# Interface mutations in a minibinder against S-adenosylmethionine decarboxylase

The target is the S-adenosylmethionine decarboxylase proenzyme from Bacillales.

Target sequence: MDLKNLALGRHVLIEYYGCTTEIIENNGLIEQYMREAADHAGARVVESVFHHFNPYGVSGAVIIAESHLTIHTWPEYDFASVDVYTCGDEVDPSKAADYLSVKLQAKKTELMEIPRGIAGKIKQFANQRDNKKPEKIEMEKSEG

Starting binder sequence: GVQALIEELKEMTKDEGPDEEDLAQLEELVRKVWNKLGGNGEPAKDALILEIAASFFSAYLMNKRMNQ

Here is the predicted structure of the unmutated complex.
Amino acid sequence: MDLKNLALGRHVLIEYYGCTTEIIENNGLIEQYMREAADHAGARVVESVFHHFNPYGVSGAVIIAESHLTIHTWPEYDFASVDVYTCGDEVDPSKAADYLSVKLQAKKTELMEIPRGIAGKIKQFANQRDNKKPEKIEMEKSEG
Amino acid sequence: GVQALIEELKEMTKDEGPDEEDLAQLEELVRKVWNKLGGNGEPAKDALILEIAASFFSAYLMNKRMNQ
């Protein structure tokens, strides 16, 4: 956790290795666990859509009030890839990640978090709109 | 409507070389997402449907590649 760089959102990418095959090939269970993970993170679920690609795994999305969670599973490798993108201080994506580690019975979990909309940078460049800088700084929306 | 989204996803993924069976999966996927999210031709809704379908279909193509 890094509270020193406040951001508008948190984007957590998780790799789940050694998951239980019968769980991650099951479209209904995966949808259930993903919606529960969103609730556990404190997010308000708006809608979800999940699809089982026969003979392969499950792909799914949970739409929450201001962002989303997604999952793709590879039962043939006992692997699931999840991303959790949340906004607001009351939503904690790490809780969703931890919940899923337990429910998918992952033997190993790897996580990377990317802050989105770093407050200092947003304020810095918003303040520059009235002061045309002598050196050109082209702040593009490519970070988006 | 839904057929336009199917054609757009086909165009978006053409360089990945989907075969006839892949394209059948693509069509089934887009129709499922359209029905689940209540597709109605609204541009914002169509964009969300396409984004979700594209994400799912890309995962499908990657899975197929890894299993070959």

All structures and changes in binding described here are computed predictions, and none has been measured.

## Helix 2 and the target's E47 to F53 segment

The first step is K36M, in helix 2 of the binder, where the lysine forms a salt bridge with target E47 and rests against target V49. Once this variant is considered, binding is expected to decrease relative to the starting design. The methionine variant cannot be placed reliably on the target, so its contacts are unknown, although losing the charge that pairs with E47 is a plausible cause. The starting sequence remains the working design.

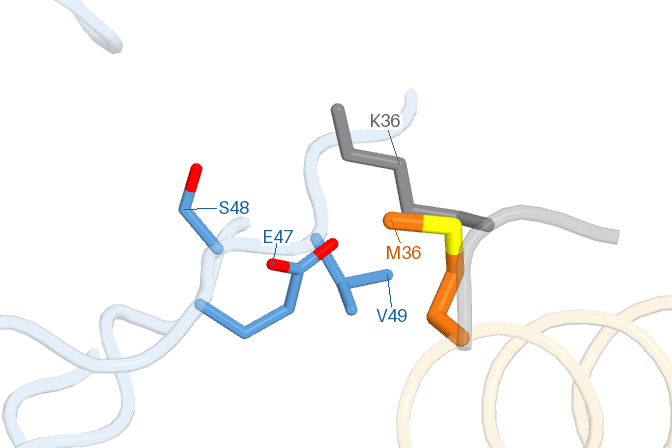
K36M, with the old side chain in gray, the new one in orange, and target E47, S48 and V49 in blue. In every panel, a dashed line is a polar contact in that particular model; a bond that most other predictions lack is treated as absent in the text.

The next step combines Q25M and L26A in helix 2. Binder Q25 only grazes target F53 and N54, and L26 has no persistent target contact. Swapping in this pair is predicted to make a much stronger binder, and it becomes the working design. M25 now packs against target F53, plausibly because a flexible, nonpolar side chain suits an aromatic ring, while A26 stays out of contact. Elsewhere, binder E51 gains a hydrogen bond to target H68 and binder I52 meets target A61, whereas binder F56 leaves target F53, and binder Y60 and N63 leave target Y56. The binder may have settled differently, and neither mutation can be credited alone.

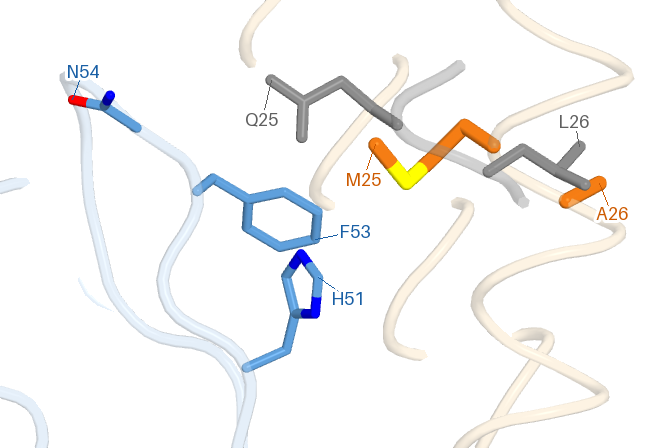
Q25M and L26A, with target H51, F53 and N54.

## Helix 3 across the target's strands and loops

Y60Q replaces a helix 3 tyrosine that lies against target F53. Carrying this mutation, the modelled complex appears less stable than that of the working design, so the tyrosine stays. Q60 still reaches F53, but binder K32 loses contact with target V49. A polar amide is probably a poorer partner for phenylalanine than another aromatic ring is.

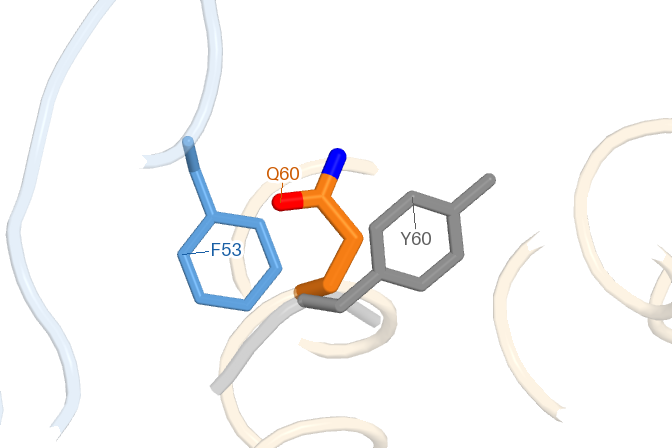
Y60Q, with target F53.

L48Q alters a leucine earlier in helix 3 that touches target I63 and H68. In the computation, it is predicted to leave binding about unchanged, and it is not carried forward. Q48 only brushes I63, which suggests that the leucine's packing contributes modestly here or that glutamine somehow compensates for it.

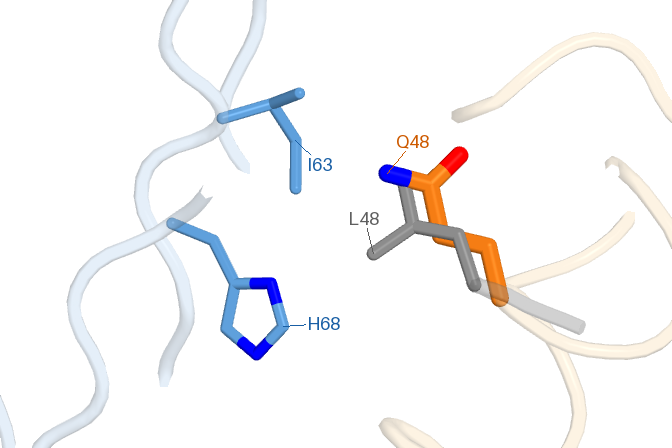
L48Q, with target I63 and H68.

S55D changes a helix 3 serine that hydrogen-bonds to target H72. The binder with S55D is predicted to outbind the working design and takes its place. D55 keeps the hydrogen bond and also packs against the histidine. The larger side chain probably fills the space better, and a carboxylate is a good acceptor for an imidazole NH.

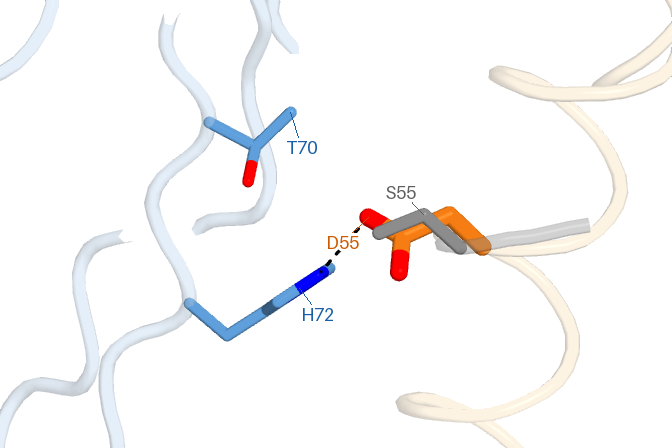
S55D, with target T70 and H72.

Y60I returns to the binder tyrosine that rests on target F53. It would seem that this mutation leaves predicted affinity far lower, and it is discarded. I60 maintains contact with F53, but binder M25 no longer does. Since both a polar and an aliphatic replacement fall short, the position seems to need the reach or flat ring of tyrosine more than hydrophobicity alone.

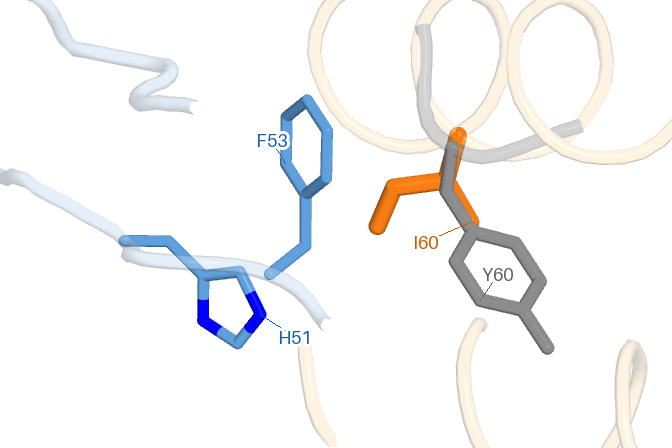
Y60I, with target H51 and F53.

N63R lies toward the end of helix 3, where the asparagine hydrogen-bonds to E76 in a target loop. With this variant, binding is expected to increase, and the mutation joins the working design. R63 forms a salt bridge with target E76, hydrogen-bonds to the backbone of target T73 and lies against target W74. Arginine likely suits this site because one long side chain can serve an acid, a backbone carbonyl and an aromatic ring together.

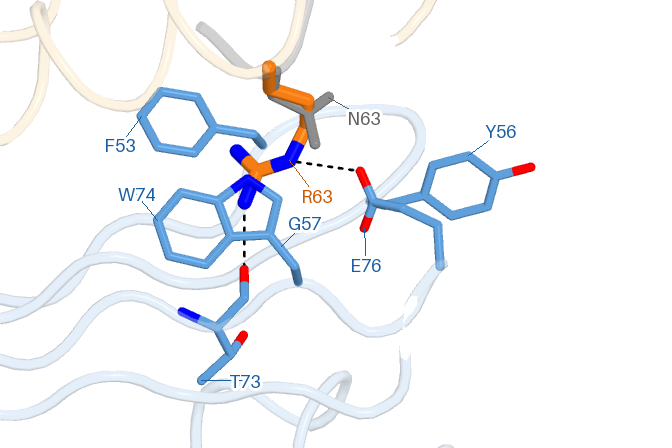
N63R, with target residues including T73, W74 and E76.

## Charged contacts and their neighbors on both helices

The following step pairs K32L with R63G. Binder K32, in helix 2, packs against target V49 and H51 and hydrogen-bonds to H51 and the F50 backbone, while binder R63 engages target T73, W74 and E76. Swapping in both mutations is predicted to leave a weaker binder, and neither is kept. L32 preserves the packing but cannot make the hydrogen bonds, and G63 retains only a glancing contact with W74. Lost polar interactions are the likely cause, though the cost cannot be divided between the sites.

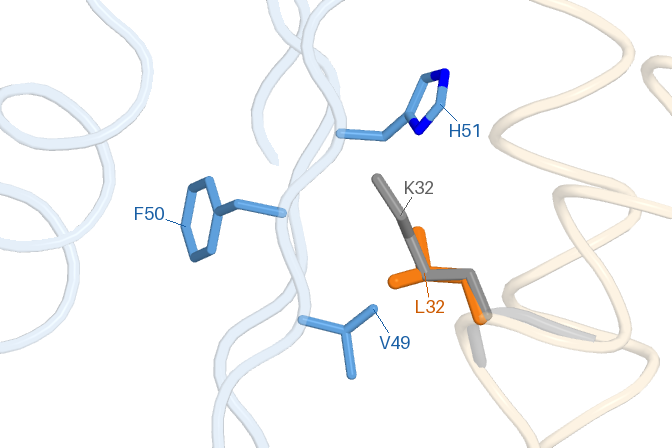
K32L, with target V49, F50 and H51.

K36R and F56Y are then made together. Binder K36 lies along target E47, S48 and V49 and forms a salt bridge with E47, while binder F56, in helix 3, sits on target V49, H51, S59, G60 and A61. Carrying the pair, the modelled complex appears far less stable, and the working design stands. R36 keeps the salt bridge and hydrogen-bonds to the backbone of target S48, and the new tyrosine hydrogen-bonds to the backbone of target V49 and A61. The contacts alone do not explain the loss. One possibility is that the added bonds fail to repay the cost of burying larger polar groups.

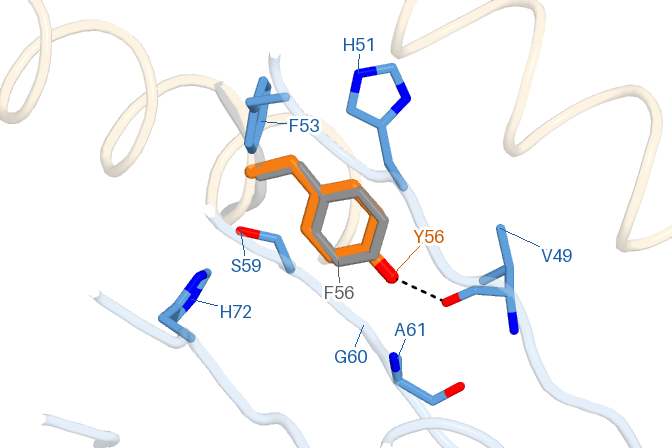
F56Y, with target residues including V49, H51, S59, G60 and A61.

K32I with R63A revisits the binder lysine that contacts target V49, F50 and H51, and the arginine that contacts target T73, W74 and E76. The calculation predicts that these mutations weaken binding, so both are set aside. I32 touches only target H51, while A63 and binder N67 now rest against target Y56. As with the leucine and glycine pair, nonpolar contact seems unable to replace the hydrogen bonds and salt bridge, although again neither position is isolated.

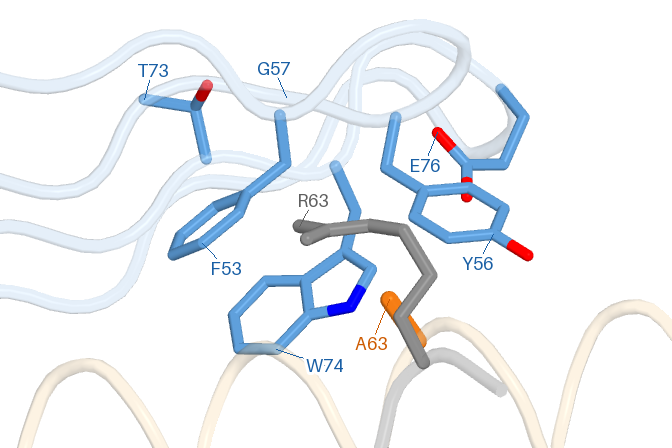
R63A, with target residues including Y56, T73, W74 and E76.

## The nonpolar center of the interface

L29T and I52V shorten a side chain on each of helices 2 and 3. Binder L29 packs against target H51 and F53, and binder I52 against target A61 and I63. The binder with both mutations is predicted to underperform the working design by a wide margin and is dropped. T29 scarcely reaches F53, and V52 retains only A61. Binder F56 regains target F53, but binder K32 loses target V49. The smaller residues probably leave the interface underpacked, with the share of each unknown.

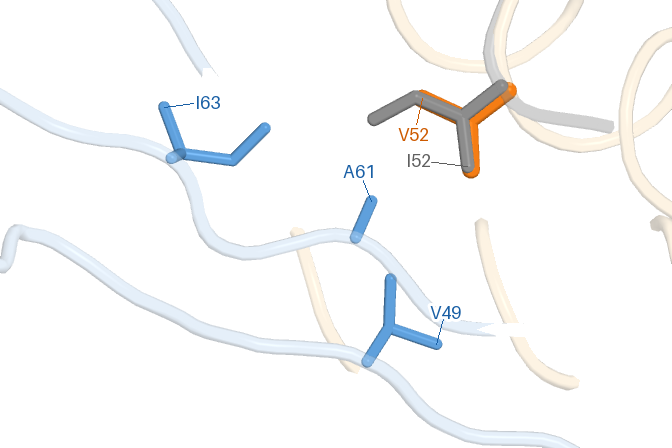
I52V, with target V49, A61 and I63.

A59L enlarges a helix 3 alanine that sits against target H72. This mutation would seem to leave computed affinity lower, so the alanine is retained. L59 touches both H72 and target W74, but binder R63 loses its own contact with W74. The leucine may therefore be competing for space that the arginine uses to better effect.

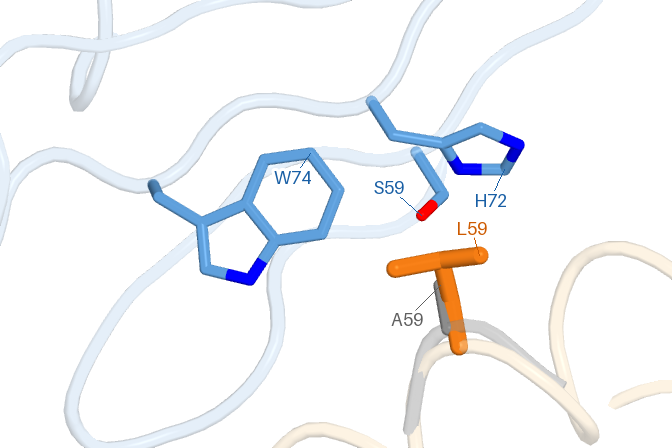
A59L, with target S59, H72 and W74.

I52M and F56L change residues one turn apart in helix 3. Binder I52 contacts target A61 and I63, and binder F56 covers target V49, H51 and S59 through A61. Once this variant is considered, binding is expected to fall sharply, and it is not adopted. No dependable bound arrangement emerges, so there are no new contacts to interpret. Both replacements are hydrophobic, which suggests that shape matters at one or both positions.

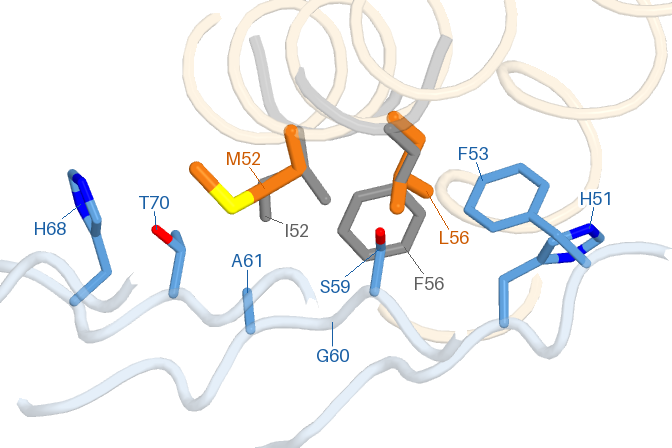
F56L and I52M, with target residues including H51, S59, G60 and A61.

F56Y is next made alone, adding a hydroxyl to the binder ring that covers target V49, H51, S59, G60 and A61. Swapping in tyrosine is predicted to give a weaker binder, so phenylalanine remains. The tyrosine again hydrogen-bonds to the backbone of V49 and A61 while packing against H51, S59 and G60. Its hydroxyl may crowd the site or be costly to strip of water. The loss is smaller than it is alongside K36R, which implies that K36R adds a penalty in that combination.

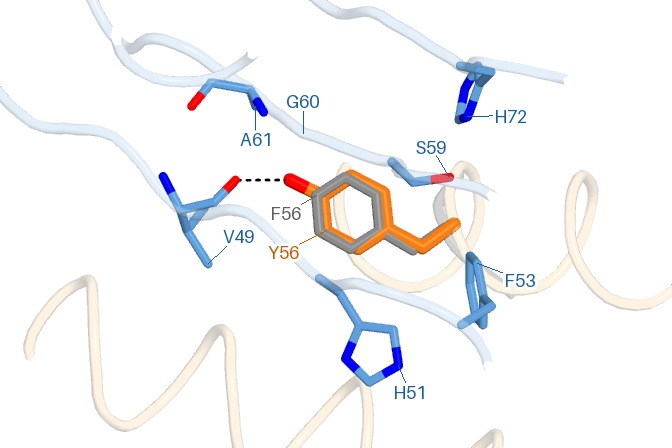
F56Y, with target residues including V49, G60 and A61.

## Early helix 3 and the preceding loop

L48N replaces a binder leucine that, in the current working design, packs against target I63. Carrying asparagine, the predicted complex appears less stable, and the leucine is kept. N48 makes only marginal contact with I63, and binder E51 loses its hydrogen bond to target H68. Glutamine is tolerated in an earlier background despite similarly slight contact with I63, so the lost hydrogen bond or asparagine's lower helix propensity may explain the difference.

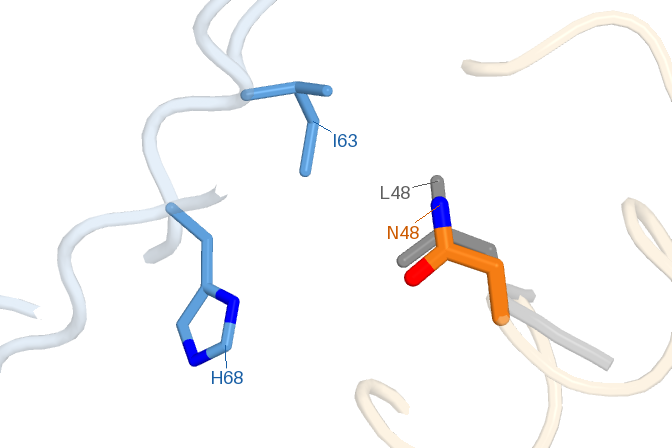
L48N, with target I63 and H68.

E42D shortens an acidic residue in the binder loop between helices 2 and 3, which has no lasting contact with the target. It would seem to leave predicted affinity about where it is, and the working design is unchanged. D42 likewise makes no stable contact, as is reasonable for a conservative change outside the interface.

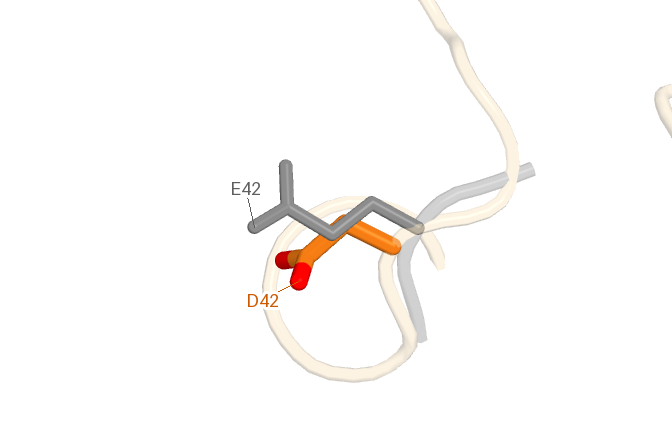
E42D, with no target residue near enough to be drawn.

## The interface as a whole

The best design overall carries Q25M, L26A, S55D and N63R, and it is predicted to bind far better than the starting design, with a confidently modelled interface.

Final binder sequence: GVQALIEELKEMTKDEGPDEEDLAMAEELVRKVWNKLGGNGEPAKDALILEIAADFFSAYLMRKRMNQ

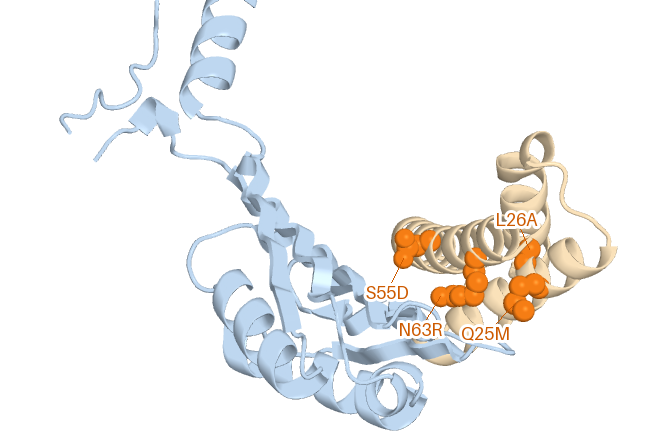
The whole final complex, with the target in pale blue, the binder in pale orange and the side chains that differ from the start as orange spheres.

The predictions favor a closely fitted nonpolar center. Binder F56 lies over the target strands around V49, G60 and A61, with binder I52 beside it on target A61 and I63. Binder M25, L29 and an aromatic Y60 gather around target F53, although M25 is tested only together with A26. Around this center, the predictions favor charged side chains matched to their partners: binder D55 at target H72, binder R63 at target T73, W74 and E76, binder K36 at target E47, and binder K32 at target H51 and the F50 backbone. The evidence for binder L29, K32 and I52 also comes only from paired mutations.

On the binder, the predictions disfavor tyrosine at position 56, a bulky leucine at 59, glutamine or isoleucine at 60, asparagine at 48, and shortening 29 and 52 together. They also argue against replacing the lysine at 36, or removing the charged side chains at 32 and 63 together. Additional contacts do not reliably improve predicted binding to this target, and they seem most useful when they complement its surface while leaving the central side chains in place.